The target is the galactitol-specific phosphotransferase enzyme IIB component from bacteria.

Target sequence: MKTYKILVSCGSGIATSTVIANRVKKLCEDNEIDVSIKQVKIVEVEKLAPDYDLIVSSTRVPNTVKTPSIFAISYLTGVNQEATDKEVVSKLKHIVEK

Starting nanobody, numbered sequentially along the chain: QVQLVESGGGLVQAGDSLTLSCAASGRTSSIVWTGWFRQHPGKEREFVASIDLDVDSIYYADSVKGRFTISRDDVKNMVYLQMNSLKPEDTAVYYCAALANLGTAGLGGIKFYWGQGTQVTVSS

Folding the sequences together gives this model.
Amino acid sequence: MKTYKILVSCGSGIATSTVIANRVKKLCEDNEIDVSIKQVKIVEVEKLAPDYDLIVSSTRVPNTVKTPSIFAISYLTGVNQEATDKEVVSKLKHIVEK
Amino acid sequence: QVQLVESGGGLVQAGDSLTLSCAASGRTSSIVWTGWFRQHPGKEREFVASIDLDVDSIYYADSVKGRFTISRDDVKNMVYLQMNSLKPEDTAVYYCAALANLGTAGLGGIKFYWGQGTQVTVSS
């Protein structure tokens, strides 16, 4: 079973990216998707992104980044989290099909 | 700990411009993210625009990109949403929002704050 590599990013420090990372980890466990999560500052994302399958971020990912990305402010607001959940699972399952 | 008050809503015609303002008070130095959401009748709040204050990064929802501009004034603790080329589809209650990192109790120090909202109505 492949382990998918996910970057989690915020501009606002480790506590906010930890909230996002914990949600993504639990979501993937519930869907039987094996993941490895790395939390980084947004400024590091462009360099690291080629080695990763998905980016989940509370701030804008530069347009130069080819890796699929999801804007996940919902995990910090608590509003409409299920739509973000579906997007994460959908992007990961799309990668599996390829 | 943080209070947000919106102003500037009203009734306008399609094609008009309107500027929303959001005044922040309280522990404003703890704010790390600020933005605007809107709520259409019968729907959940949807994201409009944001500023990440740590990296000064601005993001817009696709439906408003090129028409709306978010900005801030740190001295006055104000956040603005300039709305141009308004459409009937922009009719909603607009909410100012802020994320504060209060620096205590690990993840318990992260709080999200909302204003009470301001109505924007765009007639055709």

All structures and effects described here come from computation, and none has been measured experimentally.

The first trial is V32Y/S57L/G108A. The binder's Val32, in CDR1, rests against the target's Ser12, Ser57 in CDR2 hydrogen-bonds to the target's Thr59, and Gly108 in CDR3 has no lasting contact. Computed binding goes down. The variant cannot be placed reliably, so contacts offer no explanation.

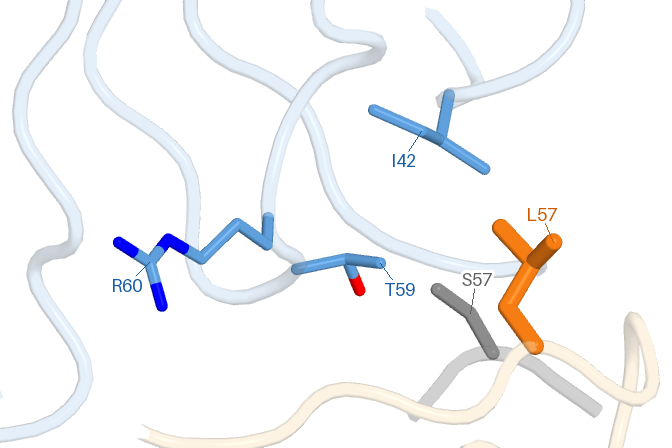
S57L near target Ile42, Thr59 and Arg60, with the old side chain gray, the new one orange and target residues blue. The close-ups each come from a single predicted structure, whose polar contacts are dashed; only those that persist from model to model count as bonds in the text.

Trial 2, S57L/I58T/G108A, repeats the swaps at Ser57 and Gly108 and also changes the binder's Ile58, which grazes the target's Arg60. It ranks higher, and all three swaps are carried forward. Leu57 gives up the hydrogen bond to lie against the target's Ile42, while Thr58 and Ala108 add no firm contact. The hydrophobic pairing may be the gain, though it is not tested alone.

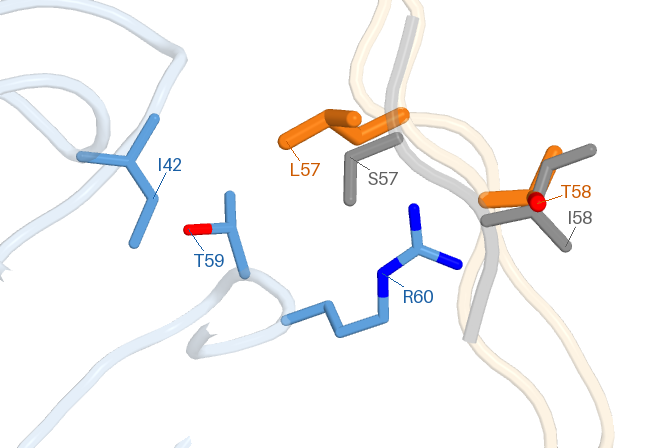
S57L/I58T with target Ile42, Thr59 and Arg60.

Trial 3 is D52H/V55L, in CDR2. The binder's Asp52 hydrogen-bonds to the target's Ser12 and Gly11 backbone and touches Thr59, while Val55 meets the target's Gly11 and Ile42. Predicted binding is weaker. Leu55 keeps those partners, but His52 exchanges the Gly11 bond for one to the target's Ser58 backbone, and the binder's Leu99 leaves the target's Leu76. Larger side chains may shift the fit.

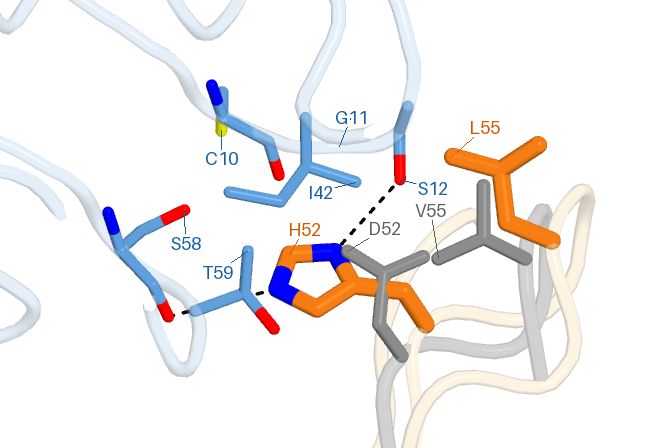
D52H/V55L among target Gly11, Ser12, Ile42, Ser58 and Thr59.

In trial 4, D54R/L57G, the binder gives up Asp54, which lies against the target's Gly11 and Ser12, and Leu57, which covers Ile42. The variant ranks lower. Arg54 bonds to the target's Ser12 backbone, and the binder's Arg45 to its Asn80, but Gly57 only skims Thr59. Uncovering Ile42 plausibly costs more than these bonds return.

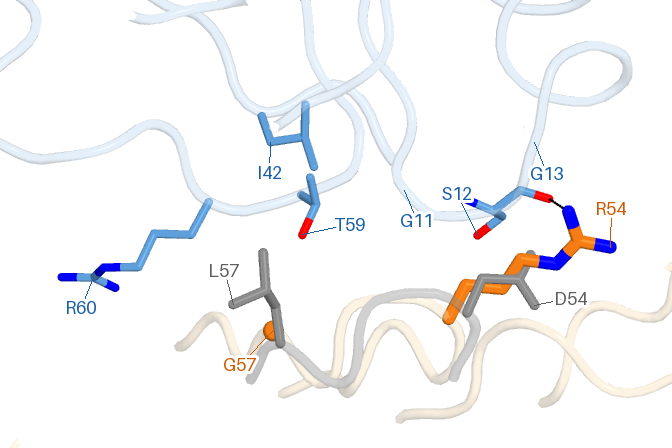
D54R/L57G near target Gly11, Ser12, Ile42 and Thr59.

Trial 5, W33Y/D52N/D54L, replaces the binder's Trp33, which sits on the target's Ile73, and both aspartates facing the target's Gly11 and Ser12. Computed binding drops. Tyr33 still meets Ile73, Asn52 bonds to the target's Ser12 and Cys10 backbone, and Leu54 touches Ser12. All three CDR2 positions that met Gly11, including Val55, lose it, suggesting a looser hold on this loop.

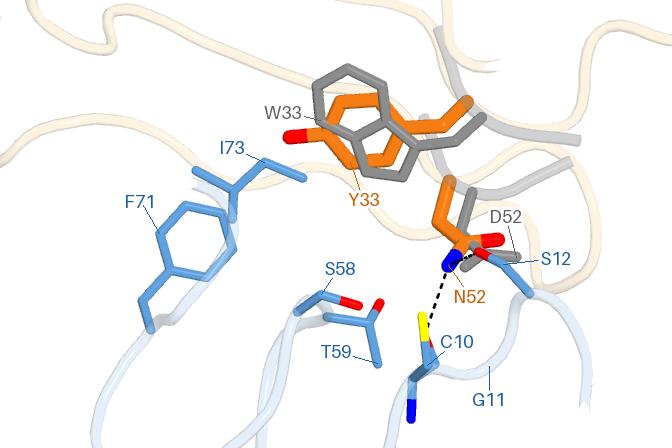
W33Y/D52N with target Cys10, Gly11, Ser12 and Ile73.

Trial 6 is L57R/I110Y. The binder's Leu57 contacts the target's Ile42, and Ile110, in CDR3, leans on helix residues Ala15 and Thr16. Predicted binding is much weaker, and no dependable complex emerges. A charge beside Ile42 or a bulky ring against the helix could be responsible.

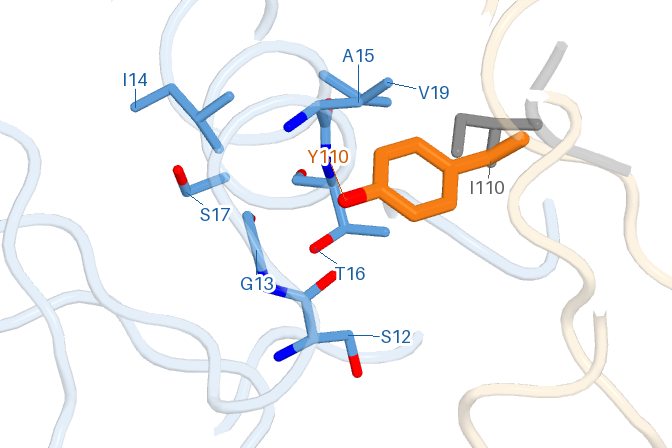
I110Y, laid onto the earlier design's pose, by target Ala15 and Thr16.

Trial 7, V55D/Y59E/L99F, alters the binder's Val55 on the target's Gly11 and Ile42, Tyr59 on its Arg60 and Phe71, and Leu99 on its Leu76. This ranks far lower, with the binding position left uncertain. Carboxylates probably substitute poorly for nonpolar surface, even with the positive Arg60 nearby.

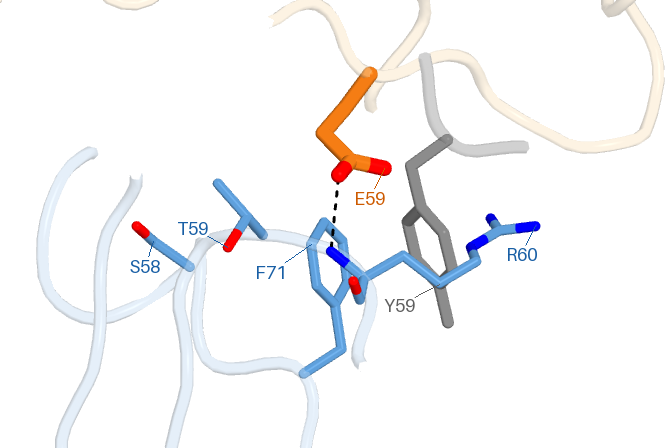
Y59E beside target Arg60 and Phe71.

D52E/Y59L/L99P, trial 8, again changes the binder's Tyr59 and Leu99, now with Asp52, the partner of the target's Gly11 and Ser12. Computed binding falls steeply, and the model finds no convincing arrangement. A longer acid, a missing ring or a backbone constrained by proline could each disturb the fit.

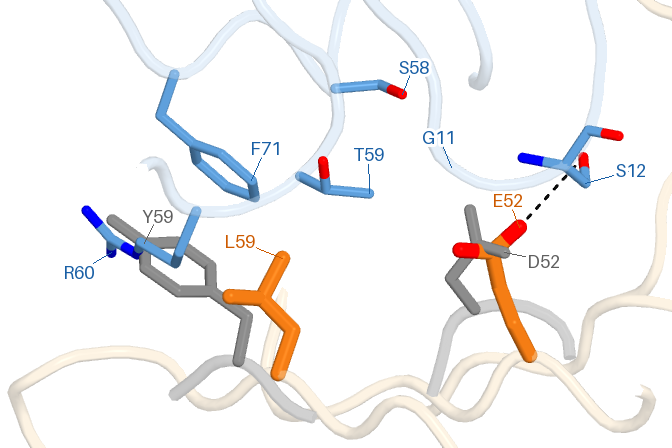
D52E/Y59L with target Gly11, Ser12, Arg60 and Phe71.

Trial 9 is D54Y/N101K. The binder's Asp54 touches the target's Gly11 and Ser12, and Asn101, in CDR3, just reaches its Ala15. The ranking is essentially unchanged, and neither swap is kept. Tyr54 retains both contacts, Lys101 brushes the target from Ser12 to Thr16, and Asp52 loses its Ser12 bond. Position 54 seems to have room for a ring.

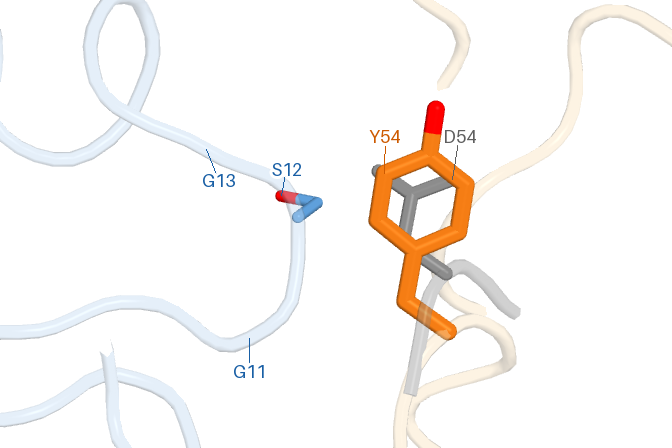
D54Y against target Gly11 and Ser12.

Trial 10, L99Q/L107N/I110L, stays within CDR3, where Leu99 meets the target's Leu76, Leu107 its Thr18 and Val19, and Ile110 its Ala15 and Thr16. Predicted binding weakens sharply. No trustworthy structure results, but polar amides may be ill suited to replacing so much hydrophobic contact at once.

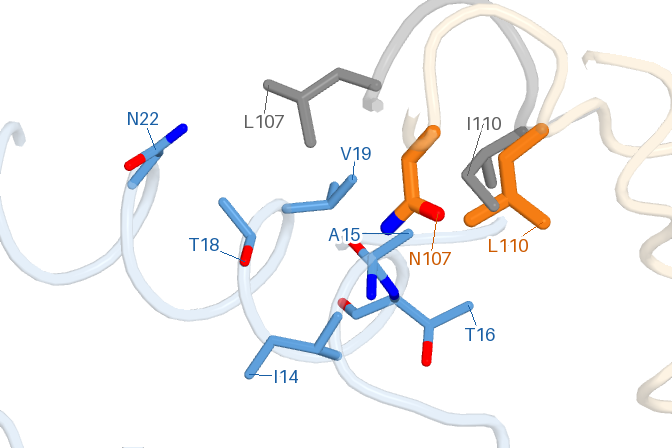
L107N/I110L, overlaid on the earlier design's pose, along target Ala15, Thr16, Thr18 and Val19.

Trial 11, W33E/D52I, removes the binder's indole from the target's Ile73 and its carboxylate from Gly11 and Ser12. The variant ranks far lower and cannot be positioned with confidence. The chemistry looks reversed: a charge replaces a hydrophobic contact, and a hydrocarbon replaces a hydrogen-bond acceptor.

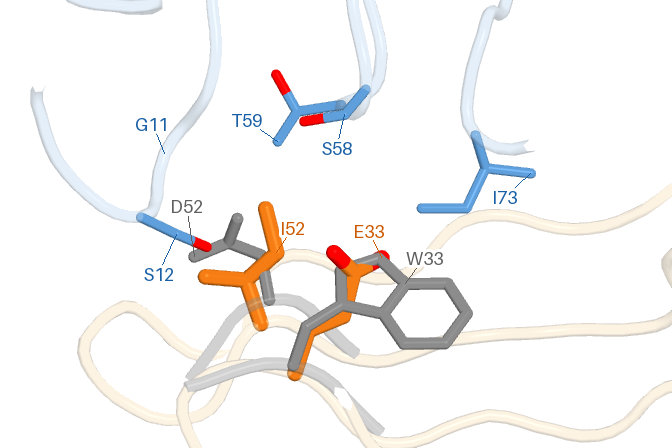
W33E/D52I, superimposed on the earlier design's pose, near target Gly11, Ser12 and Ile73.

Trial 12 is L57F/Y59F, replacing the binder's Leu57 on the target's Ile42 and Tyr59 on its Arg60 and Phe71. Computed binding goes down a long way. Phe59 keeps both partners, but Phe57 lies against Arg60 instead of Ile42, and the binder's Val55 loses Gly11. Leaving Ile42 is a plausible cause, though the missing hydroxyl may also matter.

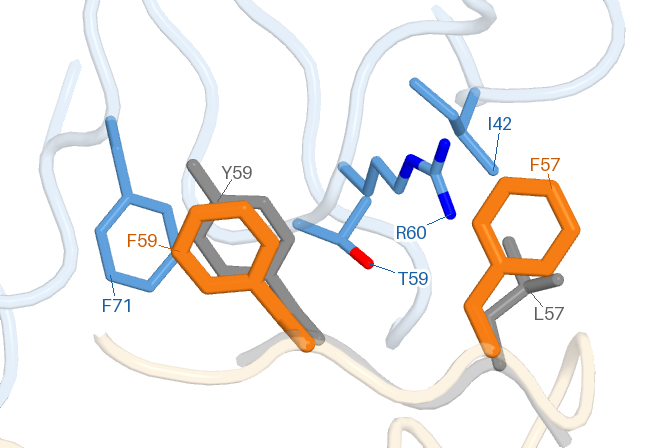
L57F/Y59F with target Ile42, Arg60 and Phe71.

Trial 13, N101E/F112V, changes the binder's Asn101, at the edge of the target's Ala15, and Phe112, which rests on its Thr77. Predicted binding is much stronger, making this the best design so far. Val112 keeps Thr77, and Glu101 lightly contacts the target from Gly13 to Thr16. Framework residues Phe37 and Phe47 gain the target's Val79 and Ile73 respectively, while Leu107 leaves Thr18 and Val19. The smaller valine may let the framework settle closer, and glutamate may suit the partial positive charge at the start of a helix; their effects cannot be separated.

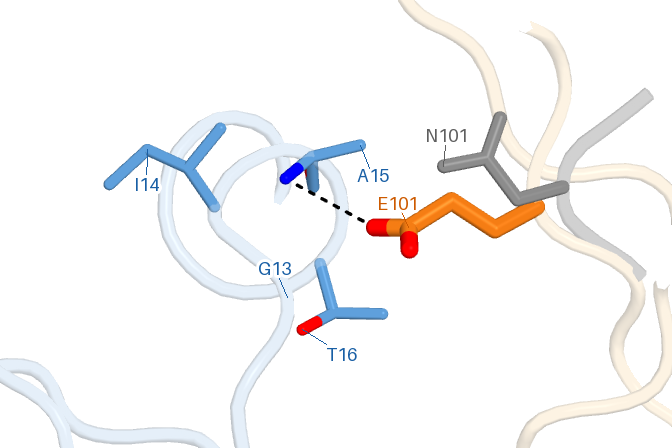
N101E beside target Gly13, Ile14, Ala15 and Thr16.

In trial 14, S50I/V55H, the binder's Ser50 starts out grazing the target's Phe71, and Val55 touching its Gly11 and Ile42. Computed binding stays about level, so both swaps are dropped. Ile50 reaches the target's Ile73, His55 has no consistent partner, Asp52 moves its backbone bond from Gly11 to Ser12, and the binder's Phe37 loses Val79. Gains and losses appear to cancel.

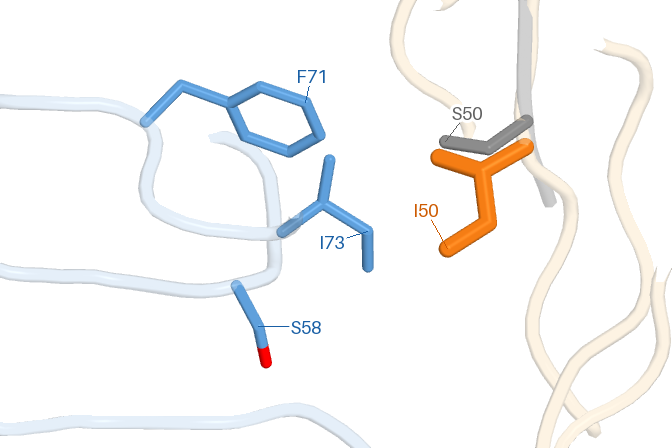
S50I near target Phe71 and Ile73.

Trial 15 is V55I/Y59R/V112T. The binder's Val55 contacts the target's Gly11 and Ile42, Tyr59 its Arg60 and Phe71, and Val112 its Thr77. The design ranks far lower, with no reliable placement. Repulsion between the new arginine and the target's Arg60 is one possibility, although uncharged replacements for Tyr59 have also been part of large drops.

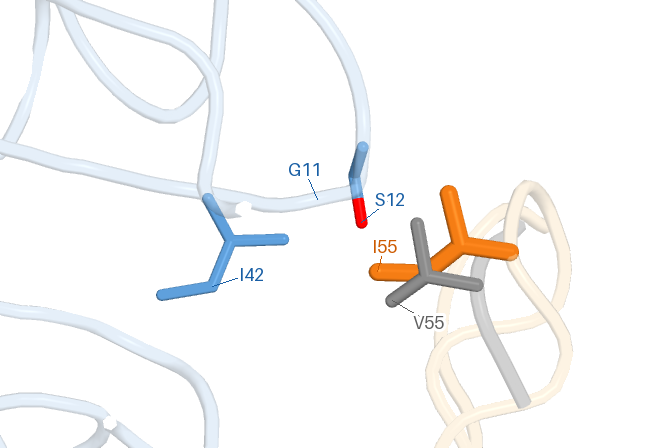
V55I by target Gly11, Ser12 and Ile42.

Trial 16, V32Y/L107S, changes two binder residues that have no persistent target contact in the best design so far. Computed binding goes up, and both swaps stay. Tyr32 hydrogen-bonds to the target's Thr16, while Ser107 skims Ala15 and Val19. The binder's Leu99 gains Ile73 and Ile110 gains Leu76, although Asp52 loses its Gly11 bond. Tyrosine's reach and the closer packing may explain the rise. V32Y was also in the lower-ranked first trial, so its value may depend on the surrounding sequence.

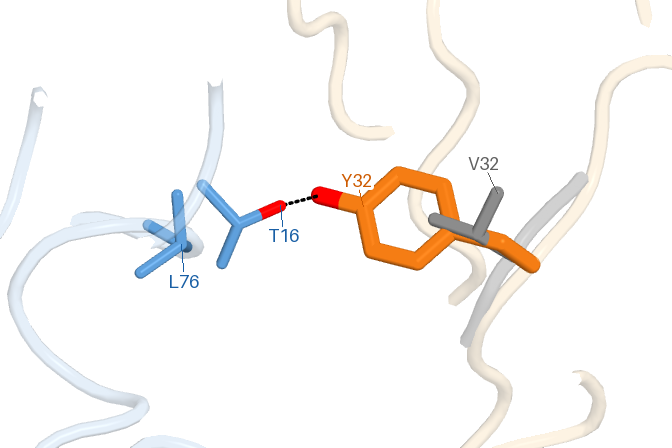
V32Y with target Thr16 and Leu76.

Trial 17 is D52E/L57I, where the binder's Asp52 now rests on the target's Thr59 and Leu57 on its Ile42. Predicted binding is far weaker. Glu52 bonds to the target's Gly11 backbone, and Ile57 touches both Ile42 and Arg60. Elsewhere, however, the binder's Phe47 loses Ile73, Thr58 its bond to Arg60, and Ile110 its contact with Leu76. Even conservative swaps here seem able to displace the wider interface.

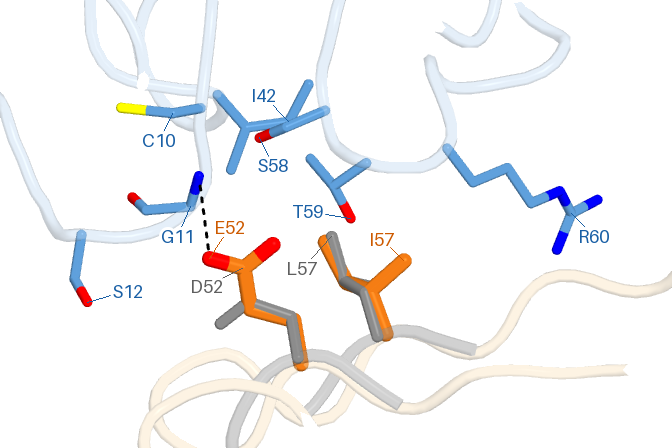
D52E/L57I among target Gly11, Ile42, Thr59 and Arg60.

The best design overall comes from trial 16. It carries V32Y/S57L/I58T/N101E/L107S/G108A/F112V, ranks far higher than the start and has a confidently predicted interface.

Final sequence: QVQLVESGGGLVQAGDSLTLSCAASGRTSSIYWTGWFRQHPGKEREFVASIDLDVDLTYYADSVKGRFTISRDDVKNMVYLQMNSLKPEDTAVYYCAALAELGTAGSAGIKVYWGQGTQVTVSS

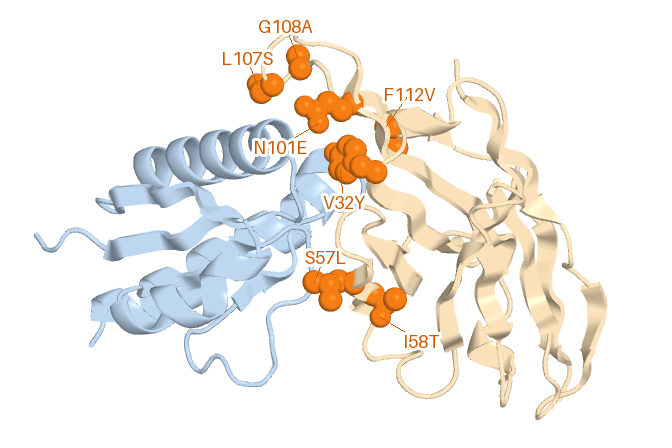
The final complex, with the target pale blue, the binder pale orange and side chains that differ from the start as orange spheres.

The predictions favor broad hydrophobic coverage of the target's Phe71, Ile73, Leu76, Thr77 and Val79. The binder supplies it with aromatic Trp33, Phe37, Phe47, Tyr59 and Trp114 and aliphatic Leu99 and Ile110, the last also covering the target's Ala15 and Thr16. The target's Ile42 pairs well with the binder's Val55 and Leu57. Hydrogen bonds run from binder Tyr32 to target Thr16, Asp54 to Ser12, Thr58 to Arg60, and the Arg45 backbone to Asn80. The largest gain comes with an acid at binder position 101 and a smaller nonpolar side chain at 112.

The predictions disfavor charges at the binder's hydrophobic contacts and any tested replacement for its Trp33, Asp52, Leu57, Tyr59, Leu99 or Ile110, while positions 54 and 107 look more tolerant. Every trial combines swaps, so these single-position preferences remain inferences.